# Designing a minibinder against an Oceanirhabdus L7Ae-family protein

The starting design is a 64-residue minibinder with three helices. It lays the second and third against its target, a ribosomal L7Ae/L30e/S12e/Gadd45 family protein from Oceanirhabdus. Every structure and outcome here is a prediction, and no binding has been measured.

Target sequence: MNKFYNLIGMAKKAGKVSVGYNKCEEAILVNRSSLIITSEELSQNSLKKFKNSCEKHNVKMILNASSEELRRLLGKDKMIKVVSIDNKGFARKLWELWQEDIKCGGDHIDKN

Starting binder: ESWIRLALERAFENGGSEESILREFRRILDEIERSGDPESAERESYIAVDIYIELMQEARRSSQ

The predicted pose of the binder on its target:
Amino acid sequence: MNKFYNLIGMAKKAGKVSVGYNKCEEAILVNRSSLIITSEELSQNSLKKFKNSCEKHNVKMILNASSEELRRLLGKDKMIKVVSIDNKGFARKLWELWQEDIKCGGDHIDKN
Amino acid sequence: ESWIRLALERAFENGGSEESILREFRRILDEIERSGDPESAERESYIAVDIYIELMQEARRSSQ
């Protein structure tokens, strides 16, 4: 799991991360976003709005990322509830890392 | 793809500071976005990210 969050930090250093509700919404709307990552602290109303925007713009989403890890890597004085990955290469690698973690032992499996 | 590795390896060998490697990595990502269709840009960016991760891990190991 450290690889996932460390890669987000690398993407931030490369200038390919948007942080926060307004910047992420803008990135989706102008088709800059390749992946939206939401934390467990994002409200249900905000999550629903991002789900709708991402579906409309064909942007993948990762849910329930650790807000503590995101804050630690991306900012220290902000509650970070959502980030956008604005590069397809980073987005693809992050998606793969997240899927491997779920498969190998994550408790985020949502089976109905 | 070979040009991506050569450029990043040159930045790594020329002093190997994380900042110099990051600067070259940013240039490579910008070039990929400028030059390609969306599918080529995705594939090349993914390759560049993998090489960048590899070289940054090597740089940190060497500085111990």

On binder helix 2, L22, F25 and R26 gather around target A14. L22 also touches target K13, R26 hydrogen-bonds to that lysine's backbone, and F25 reaches target F90. Further along, D30 and E33 form salt bridges with target K16.

On binder helix 3, V49, Y52, I53 and M56 cover a hydrophobic patch made of target L7, M10 and F90. E42 rests against target K88, and D50 pairs with target K93. Y46 lies across target R92, K93 and E96, hydrogen-bonding to the glutamate.

Each variant is built on the current lead and compared with it. The starting design holds that role first.

## S45T and L55V

What do two β-branched residues do in helix 3? The variant ranks worse. T45 only grazes target N87 and G89, as serine did, and position 55 stays off the target. Elsewhere, Y46 gains target K88 and G89 but loses K93 and its hydrogen bond to E96, while D30 loses target K16. The lost polar contacts may explain the decline.

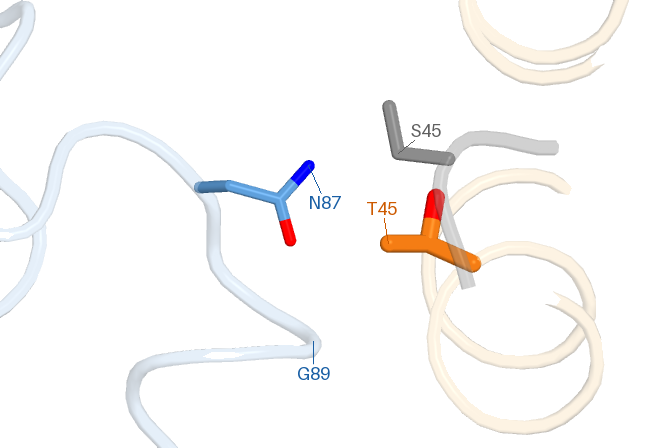
S45T near target N87 and G89, with the old side chain gray, the new one orange and target residues blue. Throughout, dashed lines are the polar contacts of just the one model drawn; the discussion ignores those that don't recur across predictions.

## F25Y, S45G and Y46Q

How does the binder respond to these changes across both helices? It ranks far worse, and no reliable binding arrangement emerges. Y25 adds a hydroxyl where phenylalanine met nonpolar target A14 and F90. Q46 removes the ring spanning target R92, K93 and E96, and glycine tends to weaken helices. Any of these could contribute.

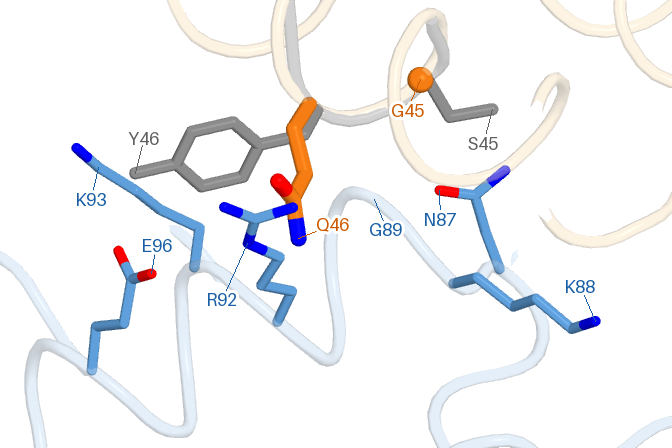
Y46Q and S45G laid onto the earlier design's pose, near target N87, K88, G89, R92, K93 and E96.

## L22I, Y46W and Y52W

What follows from an isoleucine and two larger rings? The variant underperforms in silico. I22 keeps target K13 but loses A14. W46 keeps only target R92, giving up the hydrogen bond tyrosine made to E96, while W52 still touches target M10. A new salt bridge from binder E18 to target K13 apparently does not compensate.

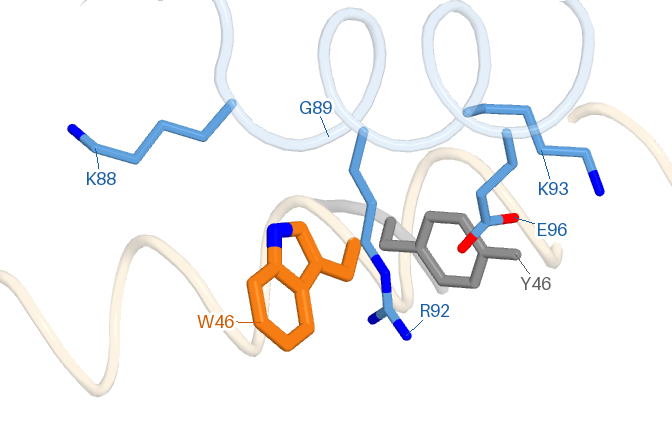
Y46W with target K88, G89, R92, K93 and E96.

## S45V, V49G and D50Q

How does this remodelling of helix 3 fare? It is predicted to be severely damaging, leaving the binder's placement uncertain. G49 removes the side chain that met target F90, Q50 gives up the charge that paired with target K93, and V45 adds bulk near target N87 and G89. Lost hydrophobic packing is a plausible cause, though not an isolated one.

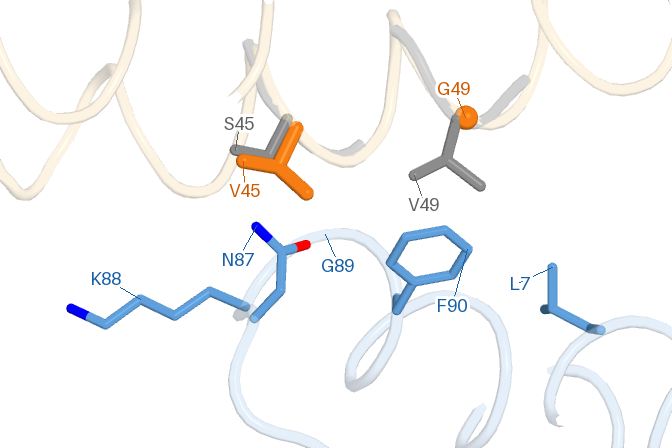
S45V and V49G laid onto the earlier design's pose, near target L7, N87, G89 and F90.

## R26K and R60A

What happens when two arginines are replaced? The pair is predicted to be tolerated, with little change, and the lead stays. K26 preserves both the hydrogen bond to the backbone of target K13 and the contact with A14, so another long, basic side chain seems to serve. Position 60 makes no lasting contact in either form.

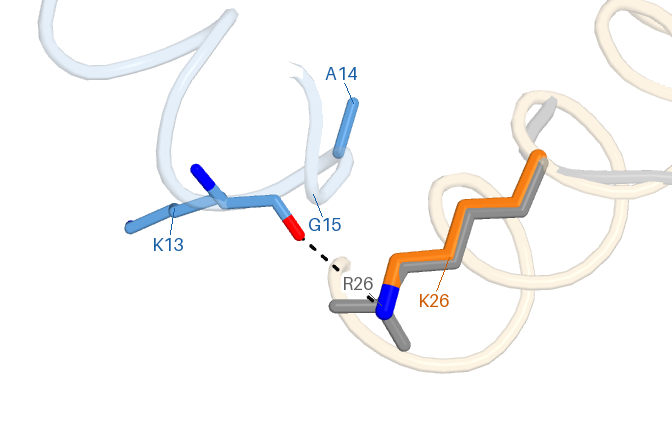
R26K beside target K13, A14 and G15.

## R26Q, E33F and I53M

What comes of removing two charges and lengthening residue 53? The modelled interface deteriorates sharply. Q26 only brushes target K13 and A14, without the backbone hydrogen bond. F33 touches target K16 and N87 but cannot form a salt bridge. D30 also loses its bridge, and F25 loses target A14. M53 keeps target L7 and adds K3, but this apparently cannot offset a looser helix 2.

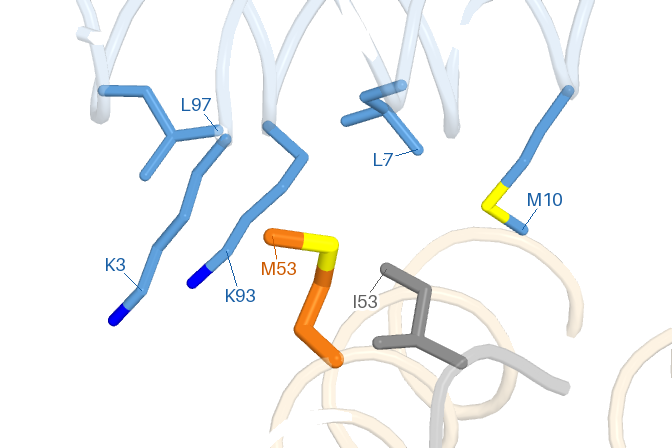
I53M among target K3, L7, M10, K93 and L97.

## L22Y and F25Y

How do two tyrosines suit helix 2? The variant ranks far worse, with no dependable pose. The original residues both met target A14, where extra bulk and hydroxyl groups may fit poorly. Both variants containing F25Y lose their pose, which casts suspicion on it, although it never appears alone.

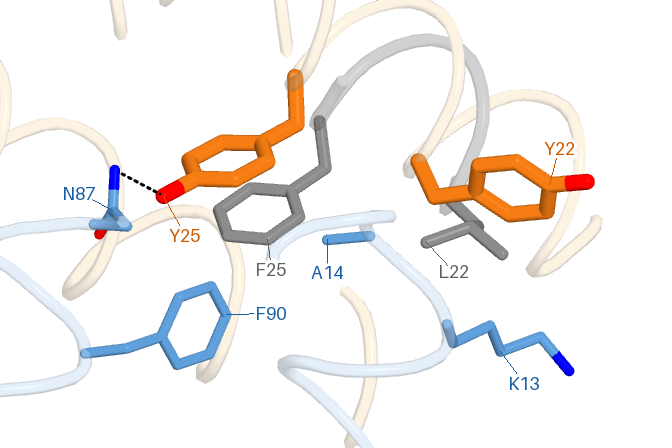
F25Y and L22Y with target K13, A14, N87 and F90.

## R26K and A41E

What does lysine 26 do alongside a new glutamate on helix 3? The variant outperforms the starting design in silico and becomes the current lead. K26 keeps target A14 but loses the backbone hydrogen bond. E41 reaches target K88, which alanine did not, placing an acid beside a basic residue. R26K was neutral when paired with R60A, so A41E is the likelier contributor, though it is not tested alone.

In this lead, binder L29 rests against target K16, E33 hydrogen-bonds to target N87, and E42 touches target R92 as well as K88.

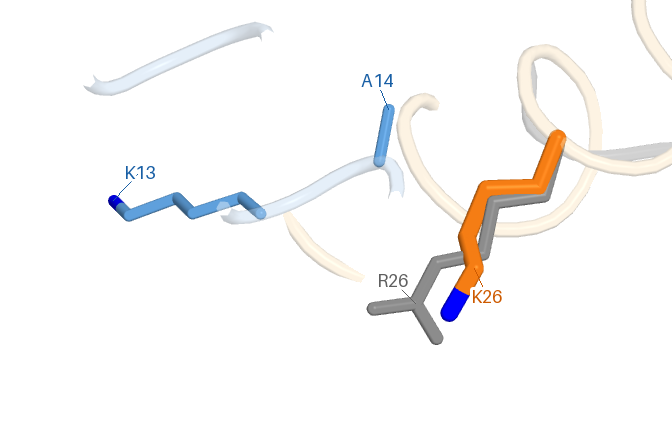
R26K next to target K13 and A14.

## F25V, K26V and L29V

What is the effect of three valines in helix 2? They are predicted to be strongly damaging. V26 still meets target A14, but V25 loses target A14 and F90, and V29 only skims target K16 and N87. I53 also loses target M10. The shorter side chains probably leave gaps, and valine is a relatively poor helix former.

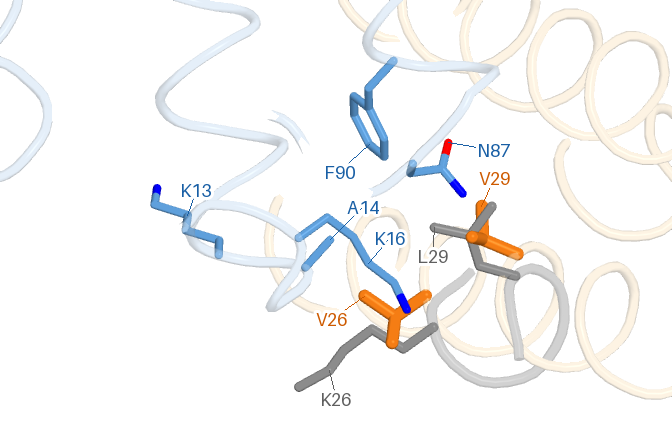
L29V and K26V near target K13, A14, K16, N87 and F90.

## F25T, L29V and E42N

How do three shorter side chains perform? The variant ranks far worse. T25 trades target A14 and F90 for M10, and V29 again falls short of target K16. N42 keeps target K88 but loses R92, and E41 slips off K88. L29V recurs here, suggesting that leucine's reach matters.

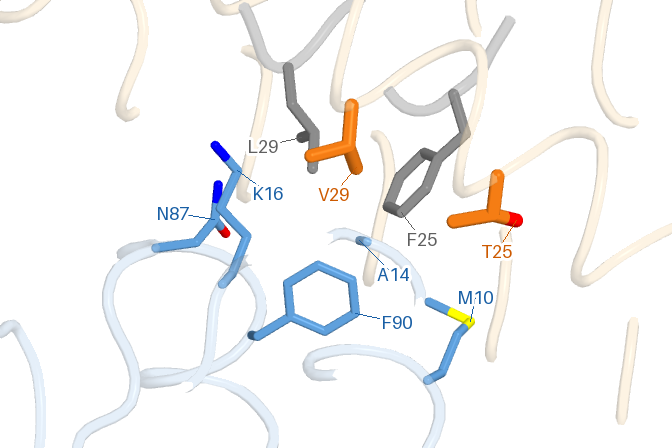
L29V and F25T with target M10, A14, K16, N87 and F90.

## F25V, D30V and E33K

What if valine 25 comes with the removal of two acids? The ranking is about the same, and the lead is unchanged. All three positions lose their contacts, including the salt bridges to target K16. Meanwhile, Y52 gains target F90 and a hydrogen bond to the backbone of M10, which may compensate.

Neither F25 nor those bridges is therefore indispensable in the model. This variant keeps L29, adding to the suspicion that shortening it hurt the previous two.

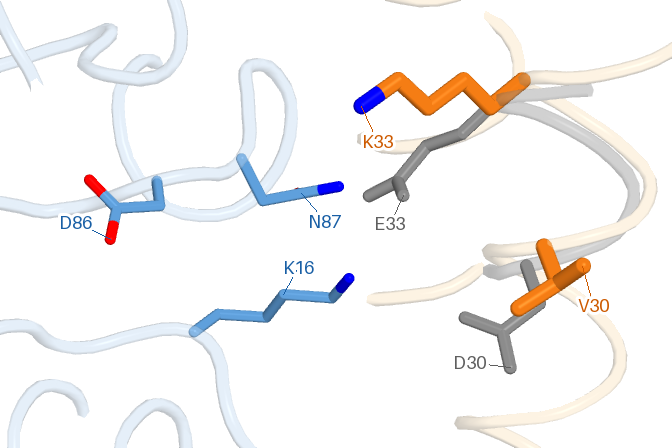
E33K and D30V near target K16, D86 and N87.

## E41H and E42D

How do histidine and aspartate serve early in helix 3? The modelled interface deteriorates. H41 loses target K88, while D42 keeps K88 but no longer reaches R92. Farther away, D30 loses its bridge to target K16 and E33 its hydrogen bond to N87. Aspartate preserves the charge, so side-chain length may matter too.

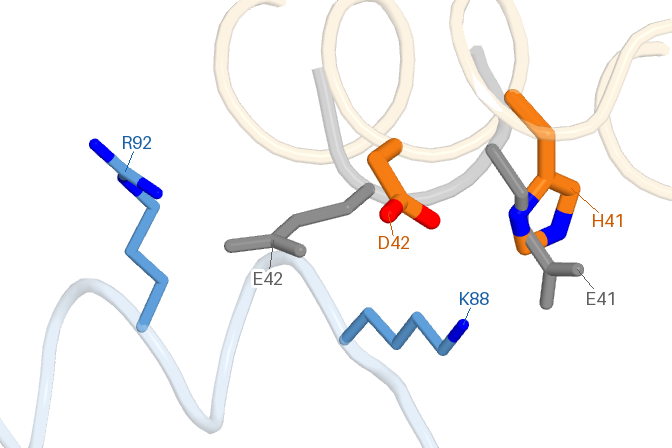
E42D and E41H with target K88 and R92.

## V49T and D50A

What do these neighbouring mutations do in the middle of helix 3? The variant underperforms by a wide margin in silico. T49 still touches target G89 and F90, but brings a hydroxyl to a nonpolar spot, and A50 loses target K93. S45 gains hydrogen bonds to target N87 and the G89 backbone, yet helix 2 loses contacts with target K16 and N87. New hydrogen bonds alone do not ensure a better design.

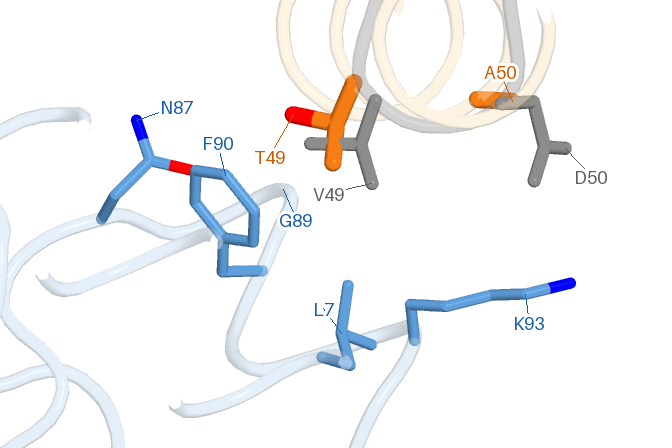
V49T and D50A among target L7, N87, G89, F90 and K93.

## L29A and S45L

What happens when one leucine is removed and another added? The exchange is predicted to be highly damaging. A29 loses target K16, and the larger L45 makes only glancing contact with target N87, K88 and G89. Y52 gains target F90 without rescuing the design. Every variant that shortens L29 ranks far worse, although each carries other mutations.

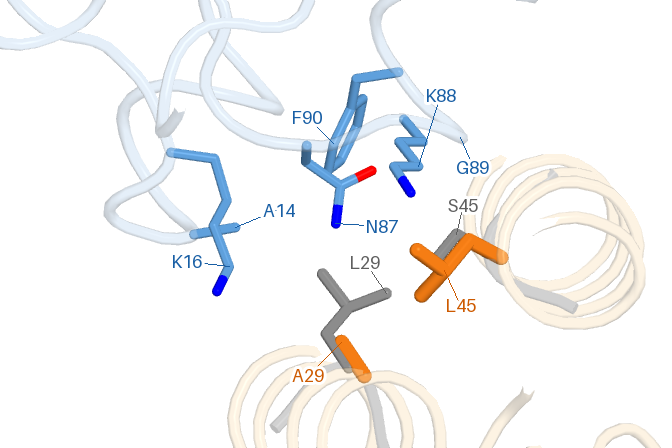
L29A and S45L near target A14, K16, N87, K88, G89 and F90.

## E1P, S40I and D50N

How does this widely spaced trio fare? It is predicted to be advantageous and becomes the current lead. Positions 1 and 40 stay clear of the target. N50 replaces the salt bridge to target K93 with a hydrogen bond and side-chain packing, and I53 now touches that lysine too. A closer fit around K93 may explain the gain, but P1 or I40 could act through the binder's fold.

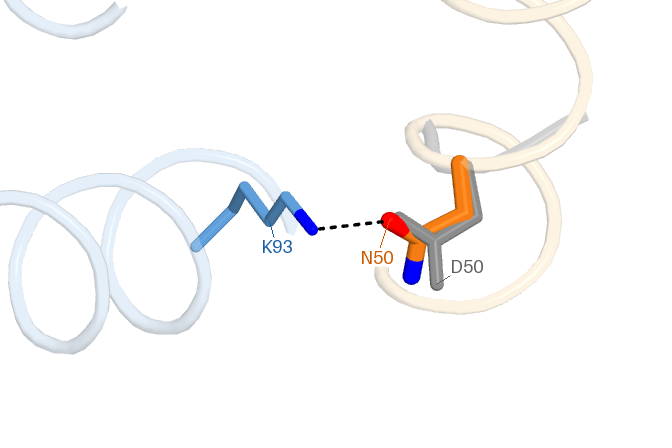
D50N beside target K93.

## L6R and R10S

What is the effect of changing binder helix 1? The mutations are predicted to be tolerated, without displacing the lead. Neither position engages the target before or after, which fits the unchanged ranking.

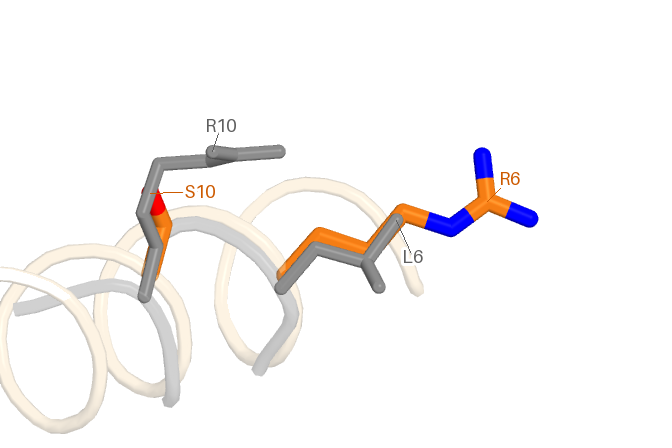
L6R and R10S, with no target residue close enough to draw.

## E31R, S35I and E39K

What do two charge reversals and an added isoleucine do? The variant ranks about level with the lead, which stays. These positions, late in helix 2 and early in helix 3, form no persistent target contacts. Their charge appears to matter little here.

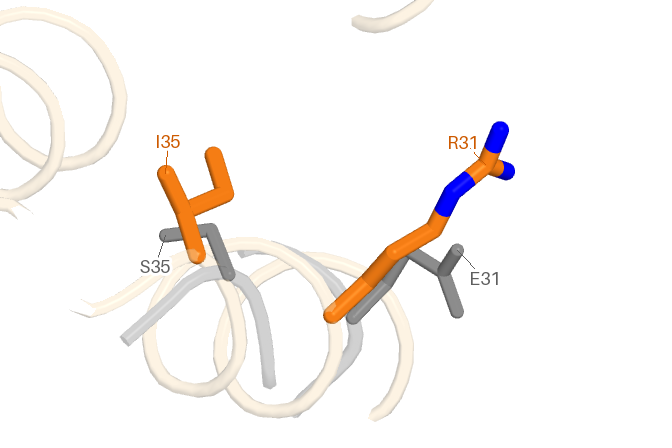
E31R and S35I, with no target residue near enough to show.

## E33Q, E41A and E42Q

What happens when three glutamates become neutral? The variant ranks worse. Q33 loses the salt bridge to target K16 and the hydrogen bond to N87. A41 loses target K88, and Q42 keeps K88 but loses R92. Since an earlier variant tolerated losing E33, positions 41 and 42 are the likelier source of the decline.

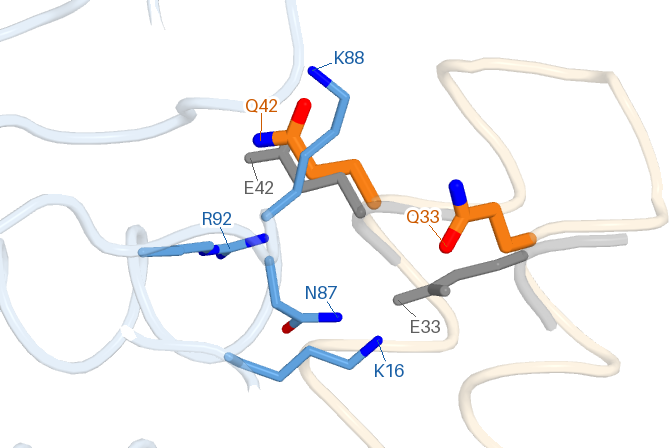
E42Q and E33Q with target K16, N87, K88 and R92.

## The resulting design

The best design carries E1P, R26K, S40I, A41E and D50N. It ranks far better than the start, and its interface is predicted with confidence.

Final binder: PSWIRLALERAFENGGSEESILREFKRILDEIERSGDPEIEERESYIAVNIYIELMQEARRSSQ

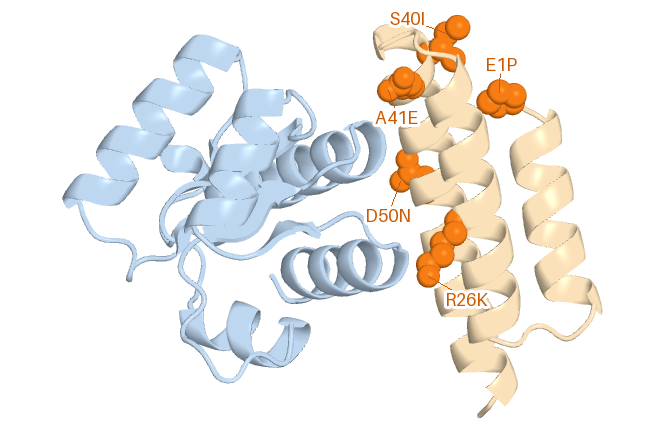
The final complex, with the target pale blue, the binder pale orange and side chains that differ from the start as orange spheres.

## What this target wants from a binder

The predictions favor hydrophobic cover for target L7, M10, A14 and F90, supplied by binder L22, F25, V49, Y52, I53 and M56. They also favor leucine at 29 against target K16 and a long, basic residue at 26 beside target A14. F25 can give way to valine in at least one context.

Around this core, the favored binder has glutamates at 41 and 42 facing target K88 and R92, a tyrosine at 46 that hydrogen-bonds to target E96, and asparagine at 50 against target K93. Its E33 pairs with target K16, but that bridge appears negotiable. Binder positions 6, 10, 31, 35, 39 and 60 accept the changes tried.

The predictions argue against shortening L29, putting tyrosine at 25, placing glycine or threonine at 49, and replacing S45, Y46 or the glutamates at 41 and 42. Because the mutations always come in groups, these are patterns across variants rather than proven effects of single residues.